User: My target is the peptide methionine sulfoxide reductase MsrB from Cellvibrio japonicus.

Target sequence: MSDNEKFNDALWREKLTPEQYRICREKGTERPFTGEYWQEFRPGRYHCRCCGELLFDADTKFDAGCGWPSFYTPATKTAVREQLDTSHGMYRTEVLCRRCDCHLGHVFTDGPEPTGLRYCINSASIVLDSEQVSFTPSTL

Starting minibinder: DLEEFEDFLYDFYKYAKGSSSEEEIKEFIKKVKELGNKYGLSELSEEIKKLYKKMKKELKKLKKKKKKQ

The two are predicted to dock like this:
Amino acid sequence: MSDNEKFNDALWREKLTPEQYRICREKGTERPFTGEYWQEFRPGRYHCRCCGELLFDADTKFDAGCGWPSFYTPATKTAVREQLDTSHGMYRTEVLCRRCDCHLGHVFTDGPEPTGLRYCINSASIVLDSEQVSFTPSTL
Amino acid sequence: DLEEFEDFLYDFYKYAKGSSSEEEIKEFIKKVKELGNKYGLSELSEEIKKLYKKMKKELKKLKKKKKKQ
């Protein structure tokens, strides 16, 4: 499939539930303590709910005590994009999937070693592959 | 409406926690109290009540840390 088809808003509205669309495409925030992954600590890798790009590794997930999944670094240096968010009079750094601009959440500097960072991420924006097995795509 | 104010407060909680600023933490607590006064405490979501308790604990930690300095 071409990248244009993956980034068509009509496809996102069809693929995503209304709540997932609100969060991923409209920059909403999931209600704390209700998401799939805020207490999830199985090993594995987290991929973008919209485009499937690798975003976070469970090895970097930690309990921030705040009701959302939190990571101290992305899976790779190029997994995410960051931009200034001044909405609602707050100075925050928005975190997006670099490939498809899925809204992931925000990053803060109150995180643990080694980075001091807390990537506060919506569960609705990510999908855990808990076995770390590359299936099938078409066996390429 | 109440849902919109609570959605804002979830975001403000993330921001206030990330700042480690006593002033922003107090502001969150104040905003939750104002929301409870406006709509009634029983109308607030369980999630906002949980965040409120967590932020009060964080404020106590910061005040303790300041006294020991």
């Amino acid at each position: 499939m071409s990248d244009n088809e993956k980034f068509n808003d009509a496809l996102w509205r069809e693929k995503l539930t209304p709540e997932q669309y609100r969060i991923c495409r409209e920059k909403g925030t999931e209600r704390p303590f209700t998401g799939e992954y805020w207490q999830e600590f199985r090993p594995g890798r987290y991929h973008c709910r919209c485009c499937g790009e690798l975003l976070f590794d469970a090895d970097t997930k930690f309990d921030a005590g705040c009701g959302w999944p939190s990571f101290y670094t992305p899976a790779t240096k190029t997994a995410v994009r960051e931009q200034l968010d001044t909405s609602h009079g707050m100075y925050r750094t928005e975190v997006l999937c670099r490939r498809c601009d899925c809204h992931l959440g925000h990053v803060f500097t109150d995180g643990p070693e080694p980075t001091g960072l807390r990537y506060c991420i919506n569960s609705a924006s990510i999908v855990l592959d808990s076995e770390q097995v590359s299936f099938t795509p078409s066996t390429l | 409406d109440l849902e919109e104010f609570e959605d804002f407060l979830y975001d403000f909680y993330k921001y206030a926690k990330g700042s480690s600023s006593e002033e922003e933490i107090k502001e969150f607590i104040k905003k939750v109290k104002e929301l409870g006064n406006k709509y009634g405490l029983s109308e607030l979501s369980e999630e906002i009540k949980k965040l409120y308790k967590k932020m009060k604990k964080e404020l106590k930690k910061l005040k303790k840390k300041k006294k020991k300095q």

How does the binder sit?

Expert: Helix 1 supplies most of the interface. Its Y10 lies against target R31, P32 and W68, its D11 pairs with target R92, and its K14 reaches target W68, F108 and C120. Helix 3 rests on target F33. All structures and outcomes here are computed predictions, untested by experiment.

User: Each trial is compared with the template, the best design so far. What do F12I, Y15S and S42K do?

Expert: They are predicted to bind far worse. Binder F12 and Y15 originally cover target M90, while loop residue S42 has no stable partner. The mutant cannot be placed reliably, so the cause is unclear.

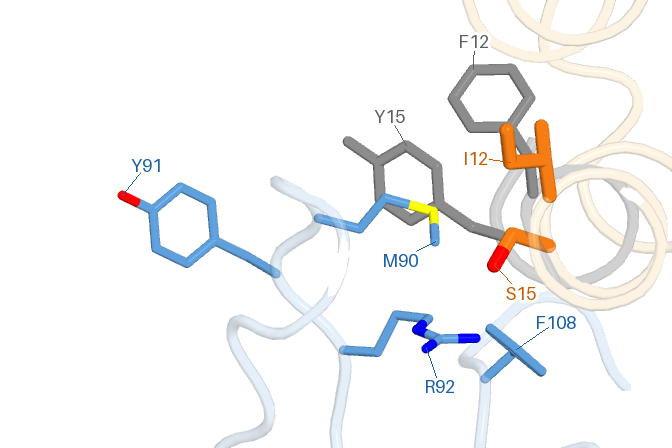
Y15S and F12I near target M90, Y91, R92 and F108, with old side chains gray, new ones orange and target residues blue. Throughout, dashed lines are the polar contacts of just the one model drawn; the text follows the consensus of the predictions, so the two can differ.

User: What about Y10F?

Expert: It comes out ahead in the prediction and becomes the template. The ring still touches target R31, P32 and W68, but loses its hydrogen bond to R31. Binder E6 and S45 now engage that arginine, so removing the hydroxyl may free it for other partners.

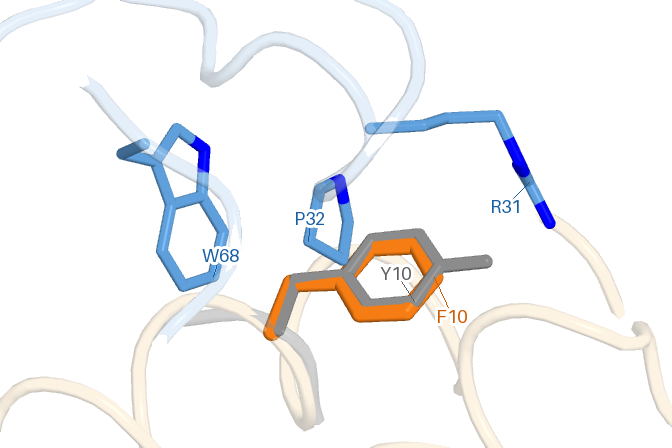
Y10F beside target R31, P32 and W68.

User: And D11L, K14Y and Y15V?

Expert: They are predicted to diminish binding sharply, leaving no dependable pose. Leucine cannot reproduce D11's hydrogen bond to target T29 or salt bridge to R92, though the other mutations may also contribute.

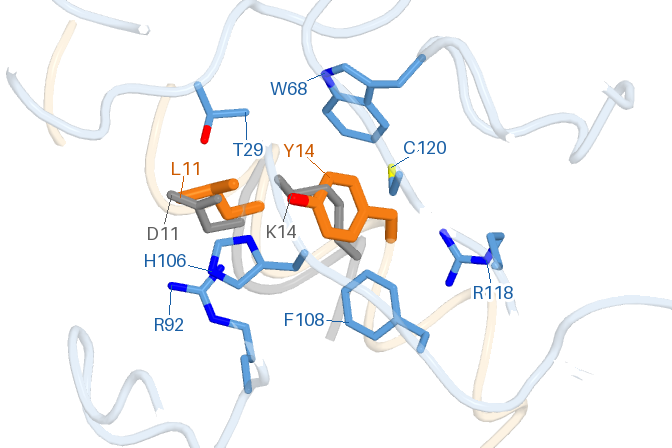
K14Y and D11L near target T29, W68, R92 and F108.

User: How does K17F fare?

Expert: It falls behind this template in the prediction. The ring settles on target A64, G65 and C66, giving up lysine's salt bridge to target D110. Binder F10 also loses target W68, and here the losses apparently outweigh the gains.

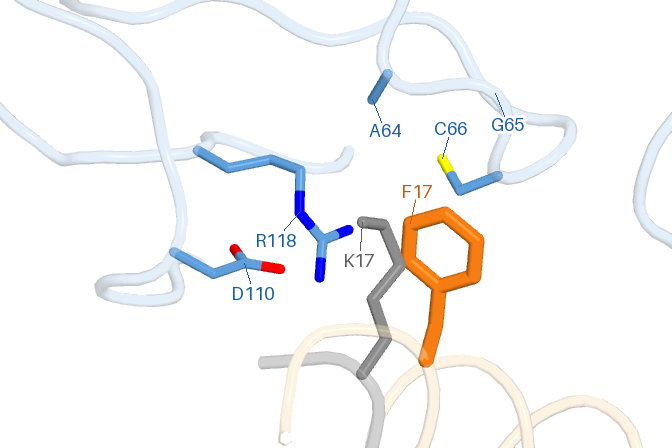
K17F with target A64, G65, C66, D110 and R118.

User: What happens with D11E, K14M and K50R?

Expert: They are predicted to boost binding and are carried forward. E11 keeps the links to target T29 and R92 and reaches H88. M14 lies against target W68, H106 and F108, while R50 stays on target F33. Methionine plausibly suits that aromatic pocket and removes a positive charge near target R92, but no mutation is isolated.

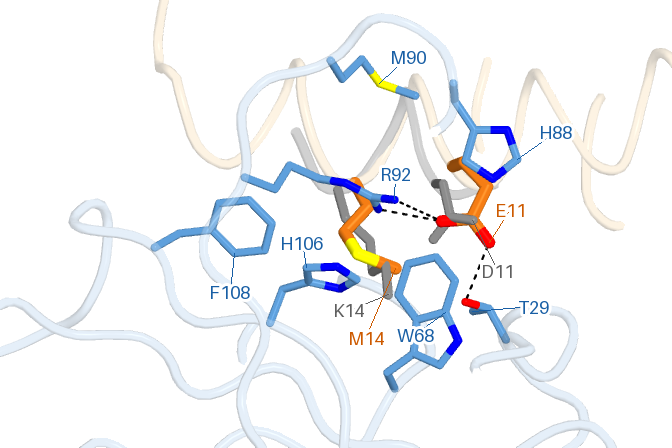
K14M and D11E among target T29, W68, H88, R92, H106 and F108.

User: And F12I, Y15S, L51T and K64L?

Expert: This set is predicted to bind better and becomes the template. I12 and S15 still touch target M90, T51 only grazes target P32 and F33, and L64 has no lasting contact. Binder Y13 gains a hydrogen bond to the target's C66 backbone. F12I and Y15S also appear in the first trial, so their effect seems to depend on the surrounding sequence.

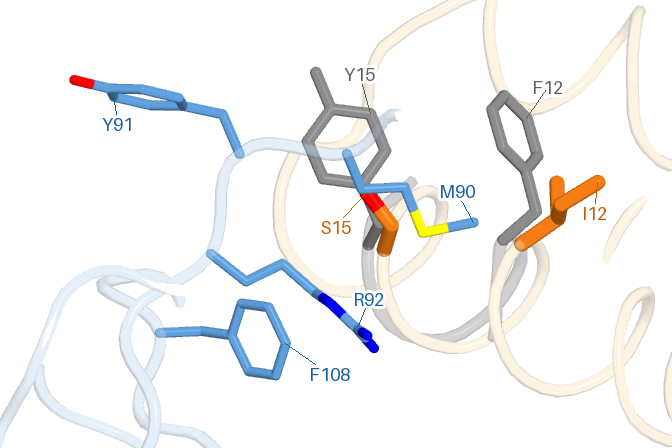
Y15S and F12I beside target M90, Y91, R92 and F108.

User: What of F10Y, R50E and K54F?

Expert: They come out far behind in the prediction, without a reliable placement. In the template, R50 and K54 both lean on target F33, and K54 hydrogen-bonds to the target's G65 backbone. A phenylalanine side chain cannot make that bond, which may be part of the cost.

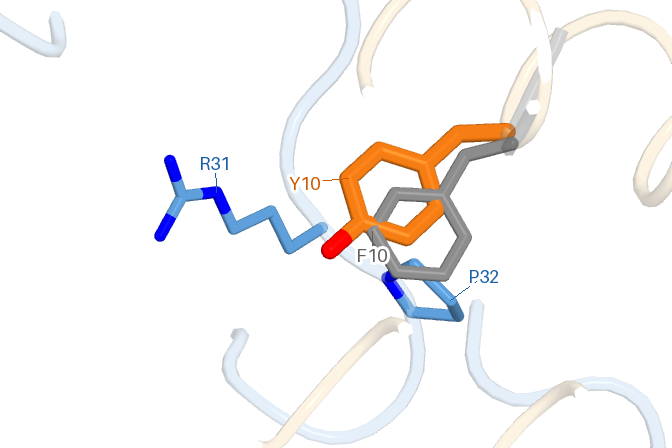
F10Y next to target R31 and P32.

User: How about F8Q, I12Y and G18L?

Expert: Predicted binding is much worse, and the pose changes. Q8 retains target H88 and adds T29 and R92, Y12 stays on target M90, and L18 presses on target D110 and R118, which glycine only skims. The added bulk may displace the helix.

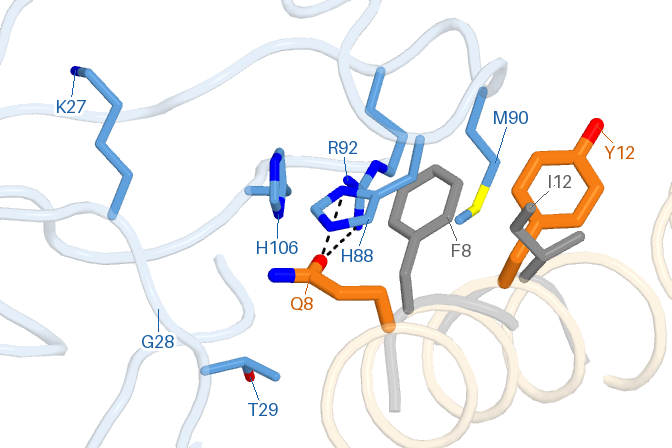
F8Q and I12Y near target T29, H88, M90 and R92, with the old binder laid onto the new pose.

User: What does K17F do on the current template?

Expert: It comes out slightly ahead in the prediction and is kept. Again it trades the salt bridge with target D110 for contact along A64 to C66, and removes a charge near R118. This time binder R50 gains target W38, with no losses elsewhere. The trade seems finely balanced, tipped by the rest of the binder.

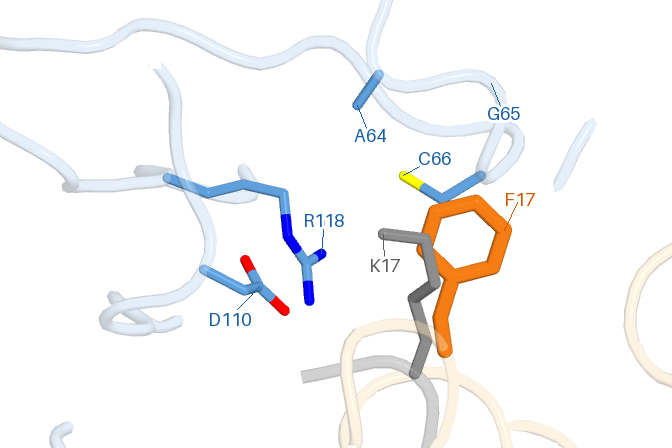
K17F beside target A64, G65, C66, D110 and R118.

User: And M14L, R50E and K54F?

Expert: These are predicted to diminish binding greatly. L14 keeps target W68, F108 and C120 but loses T29, H106 and a backbone hydrogen bond to R118. E50 loses target W38, and F54 loses the bond to target G65. Either helix could be responsible.

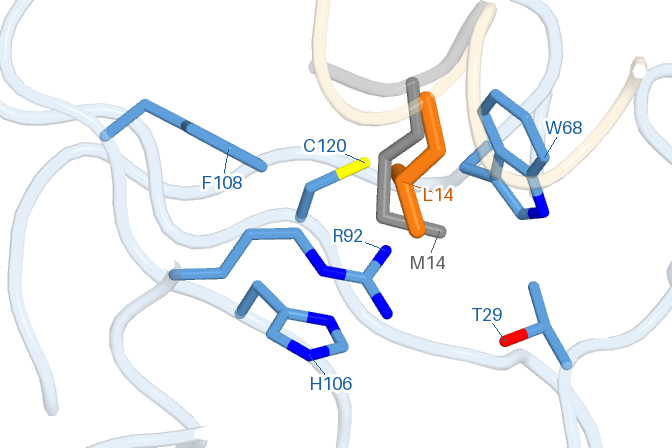
M14L among target T29, W68, H106, F108 and C120.

User: What about F10E, G18N, S45W and R50H?

Expert: The prediction puts them far behind, with no trustworthy pose. F10E removes the ring lying on target R31 and P32, and R50H alters the residue against target F33 and W38. Positions 18 and 45, previously in faint contact, both grow. Their effects cannot be separated.

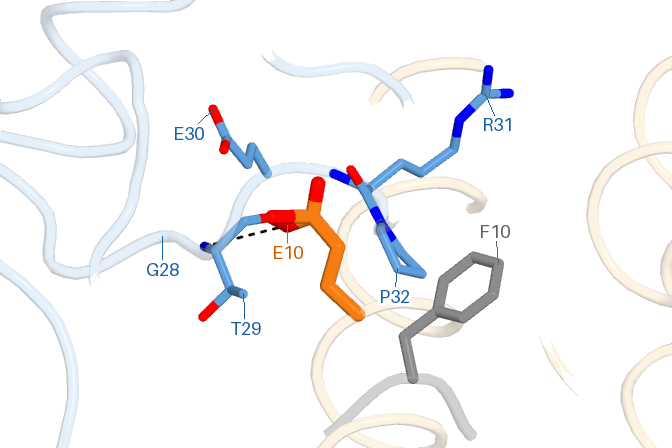
F10E near target T29, E30, R31 and P32.

User: How do F8Y, E11N and M14L fare?

Expert: They are predicted to bind far worse. Y8 stays on target H88, but neutral N11 loses target T29 and replaces the R92 salt bridge with a hydrogen bond. L14 again misses target T29 and H106. Both lost charge and shorter reach may matter.

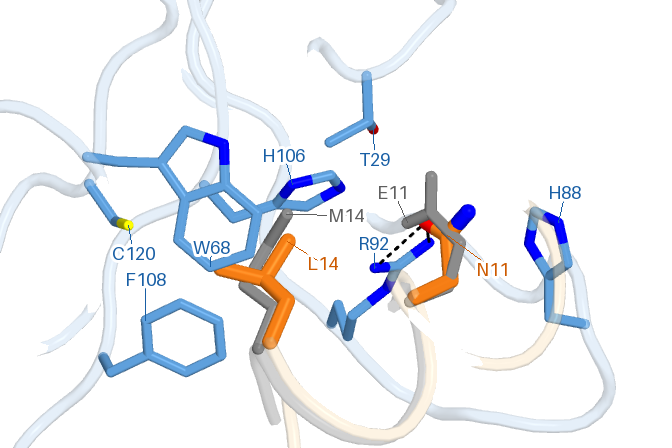
M14L and E11N with target T29, W68, H88, R92 and H106.

User: And E22I, S42K and E58K?

Expert: They are predicted to boost binding and join the template. None of these positions, in helix 2, a loop and helix 3, touches the target steadily before or after, so contacts do not explain the gain.

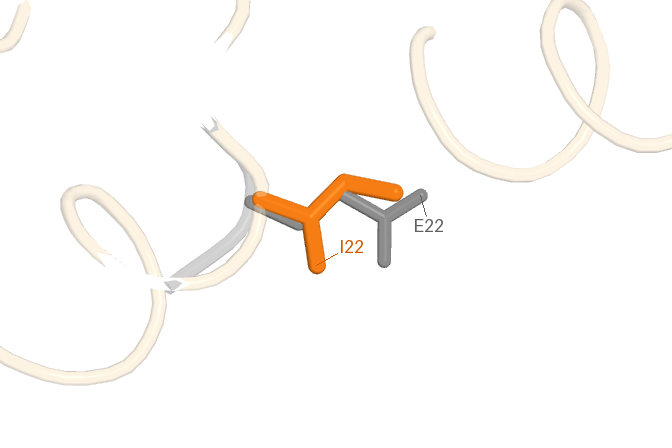
E22I, with no target residue close enough to draw.

User: What do I12Y, F17M and G18Y do?

Expert: They come out behind in the prediction. Y12 rests on target M90, and Y18 contacts target D110 and R118 and hydrogen-bonds to the A64 backbone. M17 keeps target C66 but loses A64 and G65. The new contacts may not make up for the lost ring, or may bring strain.

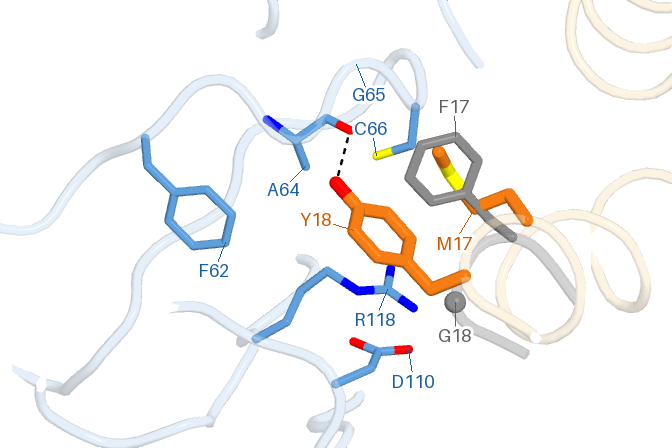
G18Y and F17M near target A64, G65, C66, D110 and R118.

User: And M14I, S15W and G18N?

Expert: Predicted binding is far worse. W15 spreads over target M90, Y91 and R92, and N18 bonds to the target's D110 backbone, but I14 loses target T29, H106 and R118. As with leucine, a branched chain may fit less well than flexible methionine, though neither is tried alone.

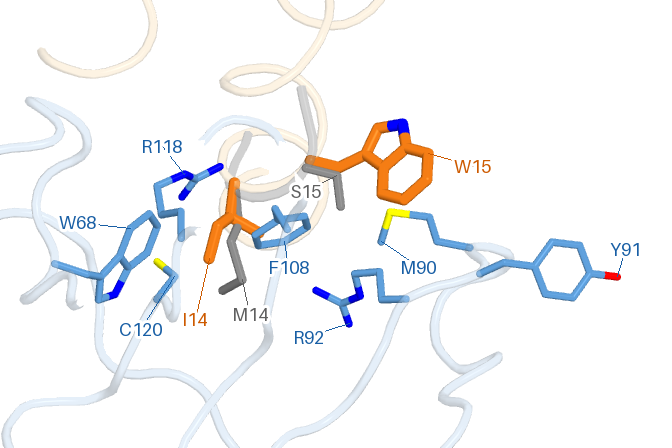
M14I and S15W among target W68, M90, Y91, R92, F108 and C120.

User: Which design is best overall?

Expert: The template from the E22I, S42K and E58K trial, which is predicted to bind far better than the start, with a confidently modelled interface. It also carries Y10F, D11E, F12I, K14M, Y15S, K17F, K50R, L51T and K64L.

Final sequence: DLEEFEDFLFEIYMSAFGSSSIEEIKEFIKKVKELGNKYGLKELSEEIKRTYKKMKKKLKKLKLKKKKQ

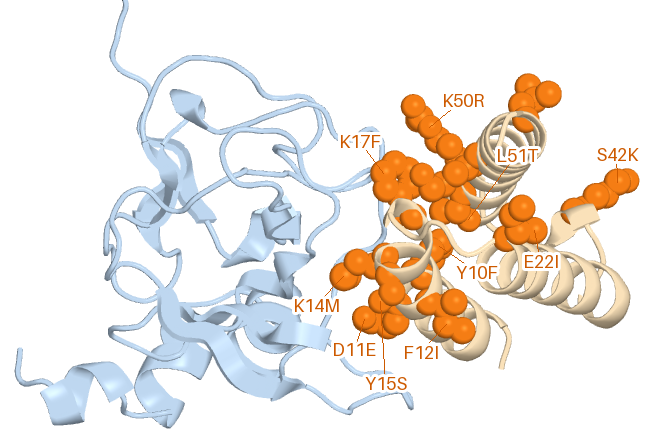
The whole final complex, with the target pale blue, the binder pale orange and side chains that differ from the start as orange spheres.

User: What does this target want from a binder?

Expert: The predictions favor a helix presenting phenylalanine at 10 to target R31 and P32, an acid at 11 to target T29 and R92, and methionine at 14 to target W68, H106, F108 and C120. Aromatic F8 covers target H88, and Y13 covers target C66 and W68. Phenylalanine at 17 helps slightly, depending on context. Around this core, binder acids E6, D7 and E47 pair with target R31, while the long, basic R50 and K54 lie on target F33.

They disfavor designs with a neutral residue at 11, a branched one at 14, anything larger than glycine at 18, or R50E with K54F. Those mutations always come in groups, so the warnings are tentative: all three mutations of the first trial, far behind in that prediction, are present in the best design.